The target is a CDGSH iron-sulfur domain-containing protein from Flavobacteriaceae, possibly just one domain of it: MSKTKLTINSNGSVKVEGDFEIVDAQGNAYGLQGRTVLGICRCGLSNNKPFCDGAHRNHFEHDAKAFDLPPMKAR

The starting design is an 88-residue minibinder: SNMTRDEMFDRIFELTDELLKEHGKSAKKKSEIADEIIALGRIVFADEPLENNDAYLYAFDLEFAKSYEEAKEKYDALVALAEKKRNQ

Co-folded model of the target and the binder:
Amino acid sequence: MSKTKLTINSNGSVKVEGDFEIVDAQGNAYGLQGRTVLGICRCGLSNNKPFCDGAHRNHFEHDAKAFDLPPMKAR
Amino acid sequence: SNMTRDEMFDRIFELTDELLKEHGKSAKKKSEIADEIIALGRIVFADEPLENNDAYLYAFDLEFAKSYEEAKEKYDALVALAEKKRNQ
Repeated sequence: MSKTKLTINSNGSVKVEGDFEIVDAQGNAYGLQGRTVLGICRCGLSNNKPFCDGAHRNHFEHDAKAFDLPPMKAR
Repeated sequence: SNMTRDEMFDRIFELTDELLKEHGKSAKKKSEIADEIIALGRIVFADEPLENNDAYLYAFDLEFAKSYEEAKEKYDALVALAEKKRNQ
């Protein structure tokens, strides 16, 4: 079973690998043409939104270091 | 003057060779080479958004490869993608 992995690249994209769908807000799927690896734009400058084309280079700064979210509150 | 389509592909191949040769050397030089590959890729793949994404990821992965074996894998993938596009 192929688990979906999202890698947040510093100053860059979200790399998505594995078995996944990408859908718009209405739930319609983007046609991925069998791809199991894609880059998602974080900078807003891509000409291929939501997919990254590299437009972020030298225009987007983020030092992406993983951290723990606070625990969910018990209800 | 502006580069022709064939000149852009020739430049992509040249830069991709240079990027592989720079593996394990200067991060700044790799970044400069990758910037130009990616800029050219945005032009030659403009009509194929998913292939444009592929080219970007291959160039990125080549730039940041942790081993020469990984770098060569991404080099081969990028060259194959560009060759296929050129022949269309």

The site on the target spans strand residues S13, K15 and V37 to G39, along with loops carrying G31 to Q33, R35, N47, N48 and F51 to N58. The binder meets it with its second and third helices. All structures and changes in binding described here are computed predictions, not measurements. Each step mutates the incumbent, the best design so far, and is compared with it.

Q: What happens with R42Q and F60R in the binder?

A: The variant ranks lower and has no reliable pose. In the incumbent, R42 on helix 2 lies against target D53 and A55 and forms a salt bridge with D53, while F60 on helix 3 rests on target N9. Glutamine cannot supply the charge for that bridge, a plausible cost, though either mutation could be responsible.

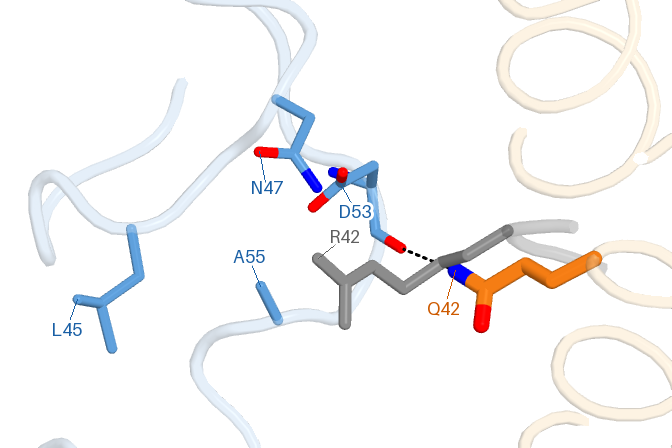
R42Q near target D53 and A55, with the old side chain in gray, the new one in orange and target residues in blue. In every panel, a dashed line is a polar contact in that particular model; the text counts only contacts that most of the models share.

Q: How do L50H, E51W and N52L fare on the binder's helix 3?

A: Computed binding goes down, and the complex cannot be modelled with confidence. Binder L50 normally nestles against target L32, Q33, R35 and F51, E51 pairs with target R35, and N52 only grazes target N48 and D53. A polar histidine may suit that partly greasy patch poorly, and tryptophan gives up a charge pair, but the effects cannot be separated.

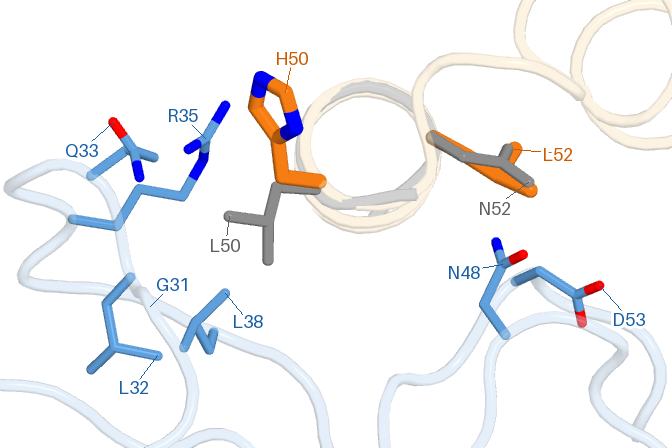
L50H and N52L, laid onto the earlier design's pose, near target L32, Q33, R35, N48 and D53.

Q: What about S31K with F60D?

A: This pair is predicted to bind more tightly and becomes the incumbent. On helix 2, K31 hydrogen-bonds to target N58, replacing the serine's backbone hydrogen bond with target R57. D60 trades packing on target N9 for a salt bridge with R57. Together they seem to outweigh losses elsewhere: binder E51's bridge to target R35, binder N53's packing on target G39, and binder Y56's hydrogen bond to target H56.

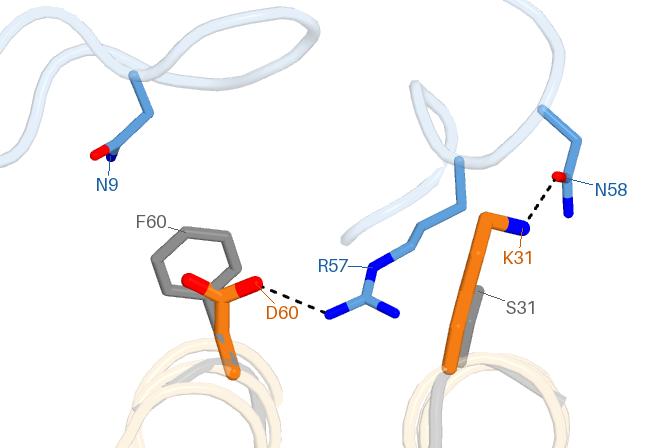
S31K and F60D with target N9, R57 and N58.

Q: What does R42L do by itself?

A: It is predicted to be severely damaging, leaving no trustworthy pose. Leucine can pack, but it cannot pair with target D53 as arginine does. Like the earlier glutamine it is shorter and uncharged, which suggests that this position needs a long, positive side chain.

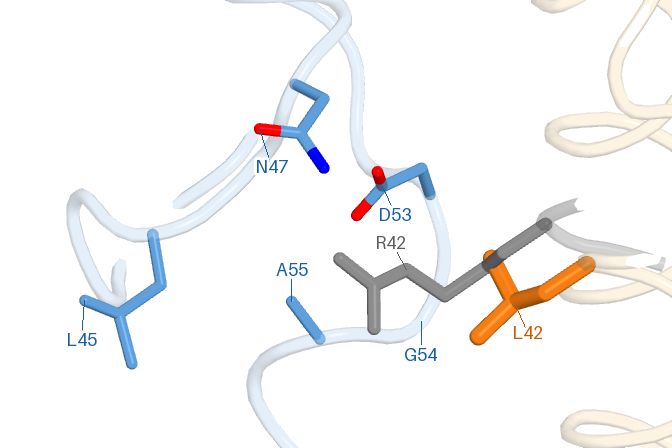
R42L near target D53, G54 and A55.

Q: How does the calculation treat G41A, E51A and D61E?

A: It favors them, and all three are carried forward. Binder position 41 makes no lasting target contact either way, and position 51 only brushes target R35 before and after. E61 keeps the aspartate's salt bridge with target K15. The contacts do not explain the gain, although alanine generally stabilizes a helix better than glycine, and glutamate offers more reach than aspartate.

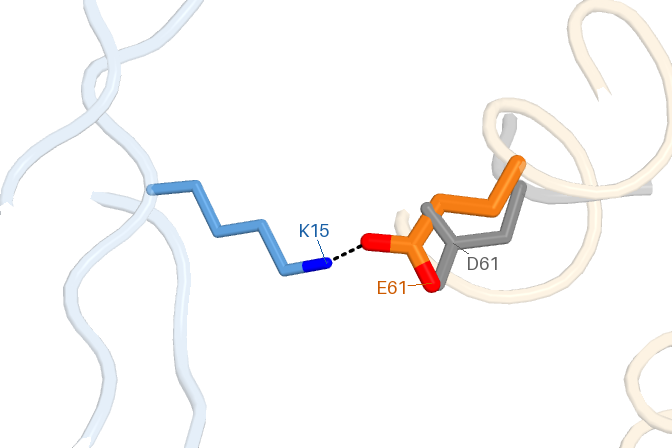
D61E with target K15.

Q: What follows from P49S and A51E?

A: Binding is predicted to be weaker. On helix 3, P49's packing against target N48 gives way to a backbone hydrogen bond, and the restored E51 skims target R35 without regaining its bridge. Proline's rigid ring may be worth more than the new bond, but this step does not isolate it.

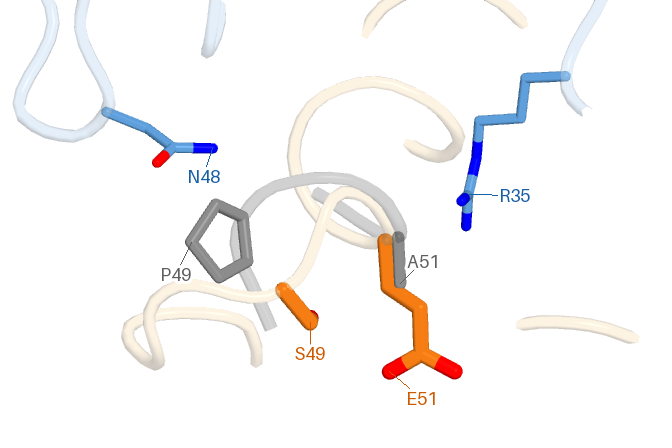
P49S and A51E with target R35 and N48.

Q: Where do A34I and E63S leave the design?

A: It ranks far lower, with its placement on the target uncertain. Both binder positions lie near target R57: A34 on helix 2 touches it lightly, and E63 on helix 3 forms a salt bridge. Serine removes that charge, and branched isoleucine may crowd the arginine.

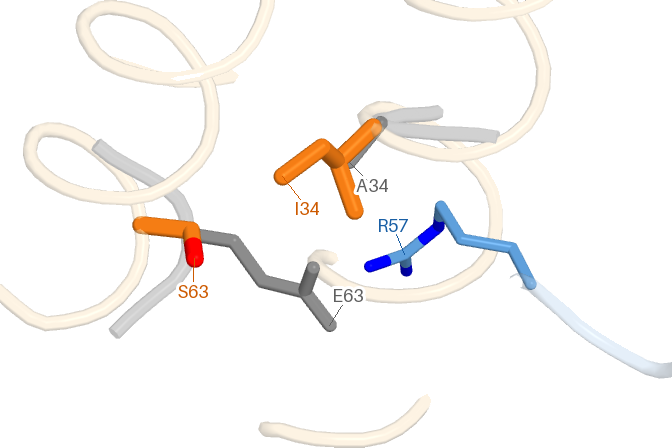
A34I and E63S with target R57.

Q: And D60H together with E63Q?

A: The calculation disfavors them. Both original acids form salt bridges with target R57. H60 makes only faint contact with target N9 and R57, while Q63 holds R57 by a hydrogen bond. Binder Y56 recovers its hydrogen bond to target H56, but that apparently does not repay the lost charge pairing.

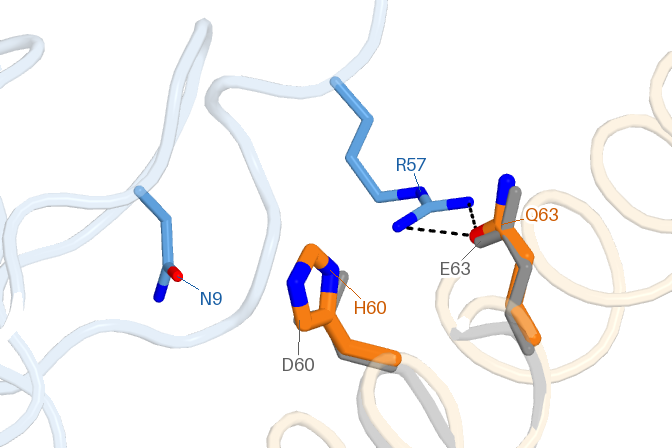
D60H and E63Q with target N9 and R57.

Q: What is the effect of E61Q?

A: Computed binding falls. The binder's salt bridge with target K15 dwindles to a glancing contact. Glutamine is nearly the same shape as glutamate, so this lone mutation points to the negative charge as the useful feature.

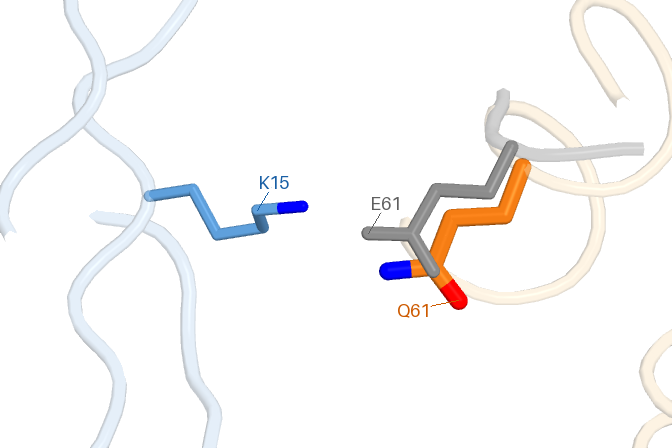
E61Q with target K15.

Q: How do D54R and L57I turn out?

A: The variant is predicted to bind much more weakly, and no convincing pose emerges. On helix 3, binder D54 pairs with target R35, so arginine there would set like charges together. Binder L57 lies on the target strand at V37, L38 and G39, where isoleucine's branching may fit differently. Repulsion is the more obvious suspect, though neither mutation is tested alone.

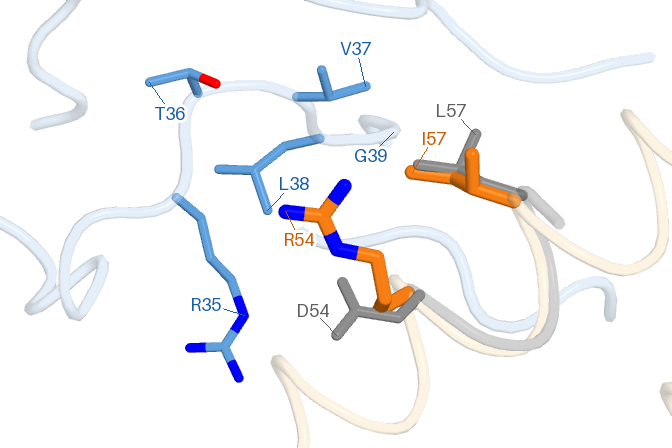
D54R and L57I near target R35, V37, L38 and G39.

Q: What comes of D35G with D54L?

A: Computed binding drops sharply, and the binder finds no dependable position. Binder D35 on helix 2 bridges to target R57 and hydrogen-bonds to target N58, while binder D54 bridges to target R35. The mutations strip an acidic partner from each arginine, and glycine may also loosen the helix.

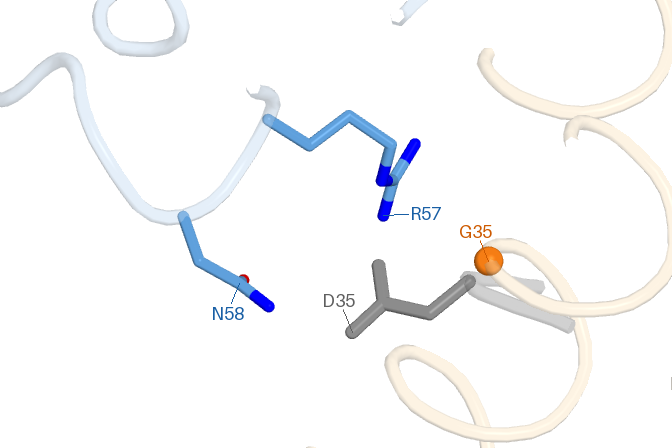
D35G with target R57 and N58.

Q: What does N52M do?

A: It is predicted to be advantageous and joins the incumbent. The binder's asparagine scarcely reaches target N48 and D53, whereas methionine packs against D53. Its long, flexible chain probably fills spare room. Leucine here was part of a lower-ranked triple mutant, so its own effect remains unknown.

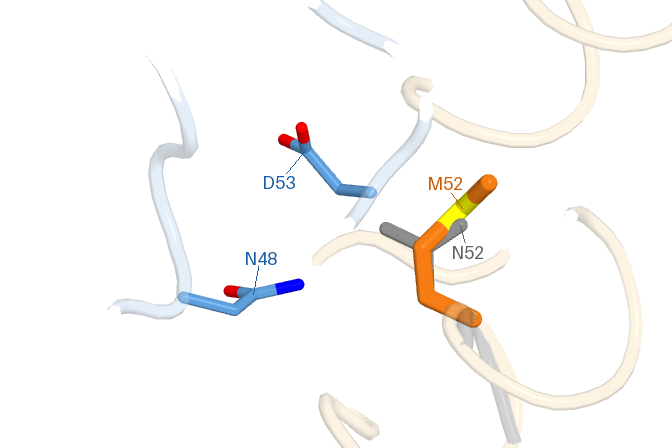
N52M with target N48 and D53.

Q: How do I38T and Y56A compare with the incumbent?

A: They rank higher, and both are kept. Binder T38 on helix 2 retains isoleucine's packing on target G54 and R57 and adds a hydrogen bond to R57. Binder Y56, by now hydrogen-bonded to target S13 and packed against S13, C52 to G54 and H56, shrinks to an alanine that just skims C52 to G54.

Elsewhere, binder R42 gains a hydrogen bond to the backbone of target D53, and binder D60 gains one to target H56. Binder K74 on helix 4 comes near target K15, an unhelpful meeting of like charges. Removing the ring may let the helices settle against the loop, but the credit belongs to the pair.

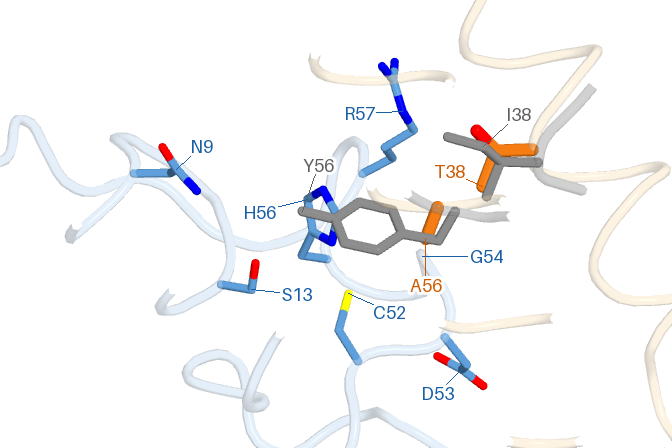
I38T and Y56A with target S13, C52, D53, G54, H56 and R57.

Q: What results from L50E and A59G?

A: The pair is disfavored by the calculation. Binder E50 abandons leucine's packing on target L32, Q33, R35 and F51, and forms no bridge despite brushing R35. Binder position 59 on helix 3 remains at the fringe of target R57. Binder T38 also loses its hydrogen bond to R57, and binder N53 its packing on target L38. Lost nonpolar contact is a likely cause, perhaps compounded by glycine's flexibility.

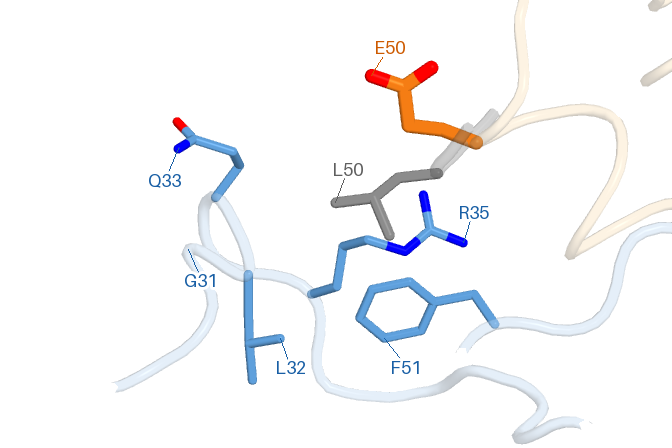
L50E with target L32, Q33, R35 and F51.

Q: What happens with A56Q and E61W?

A: Predicted binding is far weaker, and the pose is in doubt. Glutamine adds bulk where binder A56 sits lightly over target C52 to G54, and tryptophan removes the acid paired with target K15. That loss agrees with E61Q, though crowding at either position could contribute.

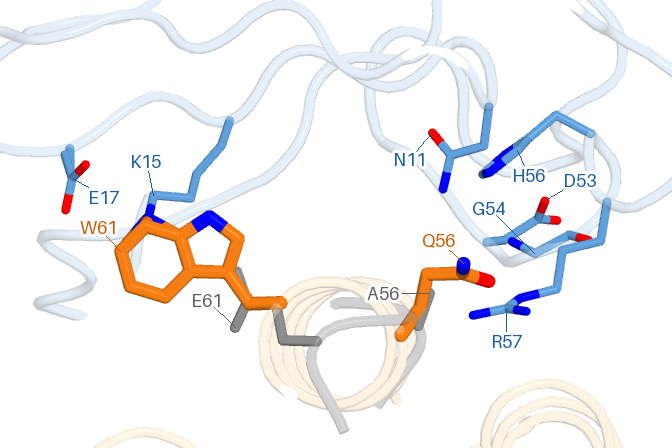
A56Q and E61W near target K15, D53, G54 and H56.

Q: How do A34W and L50Y fare?

A: They are predicted to be heavily damaging, with no credible pose. Binder A34 sits just beside target R57, and binder L50 fits against target L32, Q33, R35 and F51. Large aromatic rings may overfill either space. Histidine, glutamate and tyrosine at position 50 all accompany lower rankings, though always alongside other mutations.

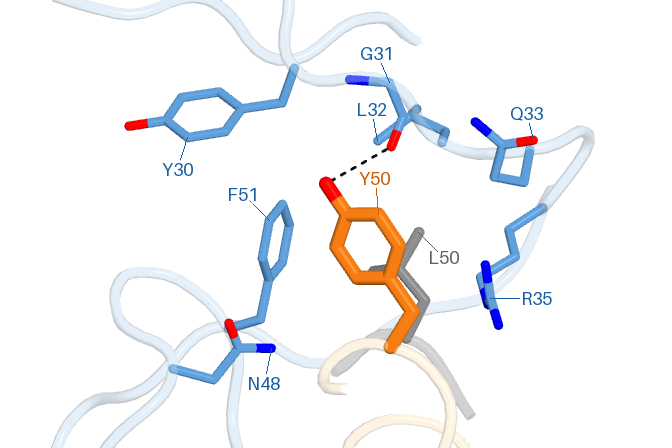
L50Y near target L32, Q33, R35 and F51.

The best design overall carries S31K, I38T, G41A, E51A, N52M, Y56A, F60D and D61E. It ranks far higher than the start, and its interface is predicted with confidence.

Its sequence is: SNMTRDEMFDRIFELTDELLKEHGKSAKKKKEIADEITALARIVFADEPLAMNDAALYADELEFAKSYEEAKEKYDALVALAEKKRNQ

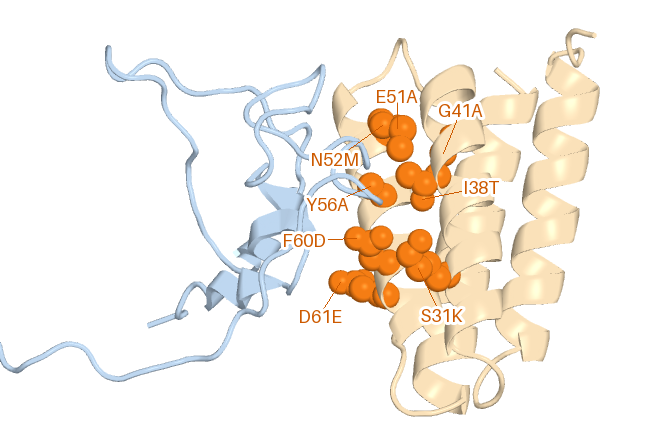
The final complex, with the target in pale blue, the binder in pale orange and side chains that differ from the start as orange spheres.

The predictions favor a binder that answers this target's charges. That means arginine at binder position 42 for target D53, and acids at 61 for target K15, at 54 for target R35, and at 35, 60 and 63 around target R57. The evidence is cleanest for 42 and 61, each of which was mutated alone.

Between these charges, the models favor leucine at binder position 50 against target L32 and F51, and methionine at 52 against target D53. The best design also keeps binder P49 on target N48, binder L57 on the target strand, and binder N53 hydrogen-bonded to the backbone of target G39 and C52. With credit shared among mutations, the calculation prefers a small residue at binder position 56 and hydrogen-bonding side chains at 31 and 38. It argues against neutralizing or reversing the paired charges and, more tentatively, against bulk at 34 and polar or aromatic replacements at 50.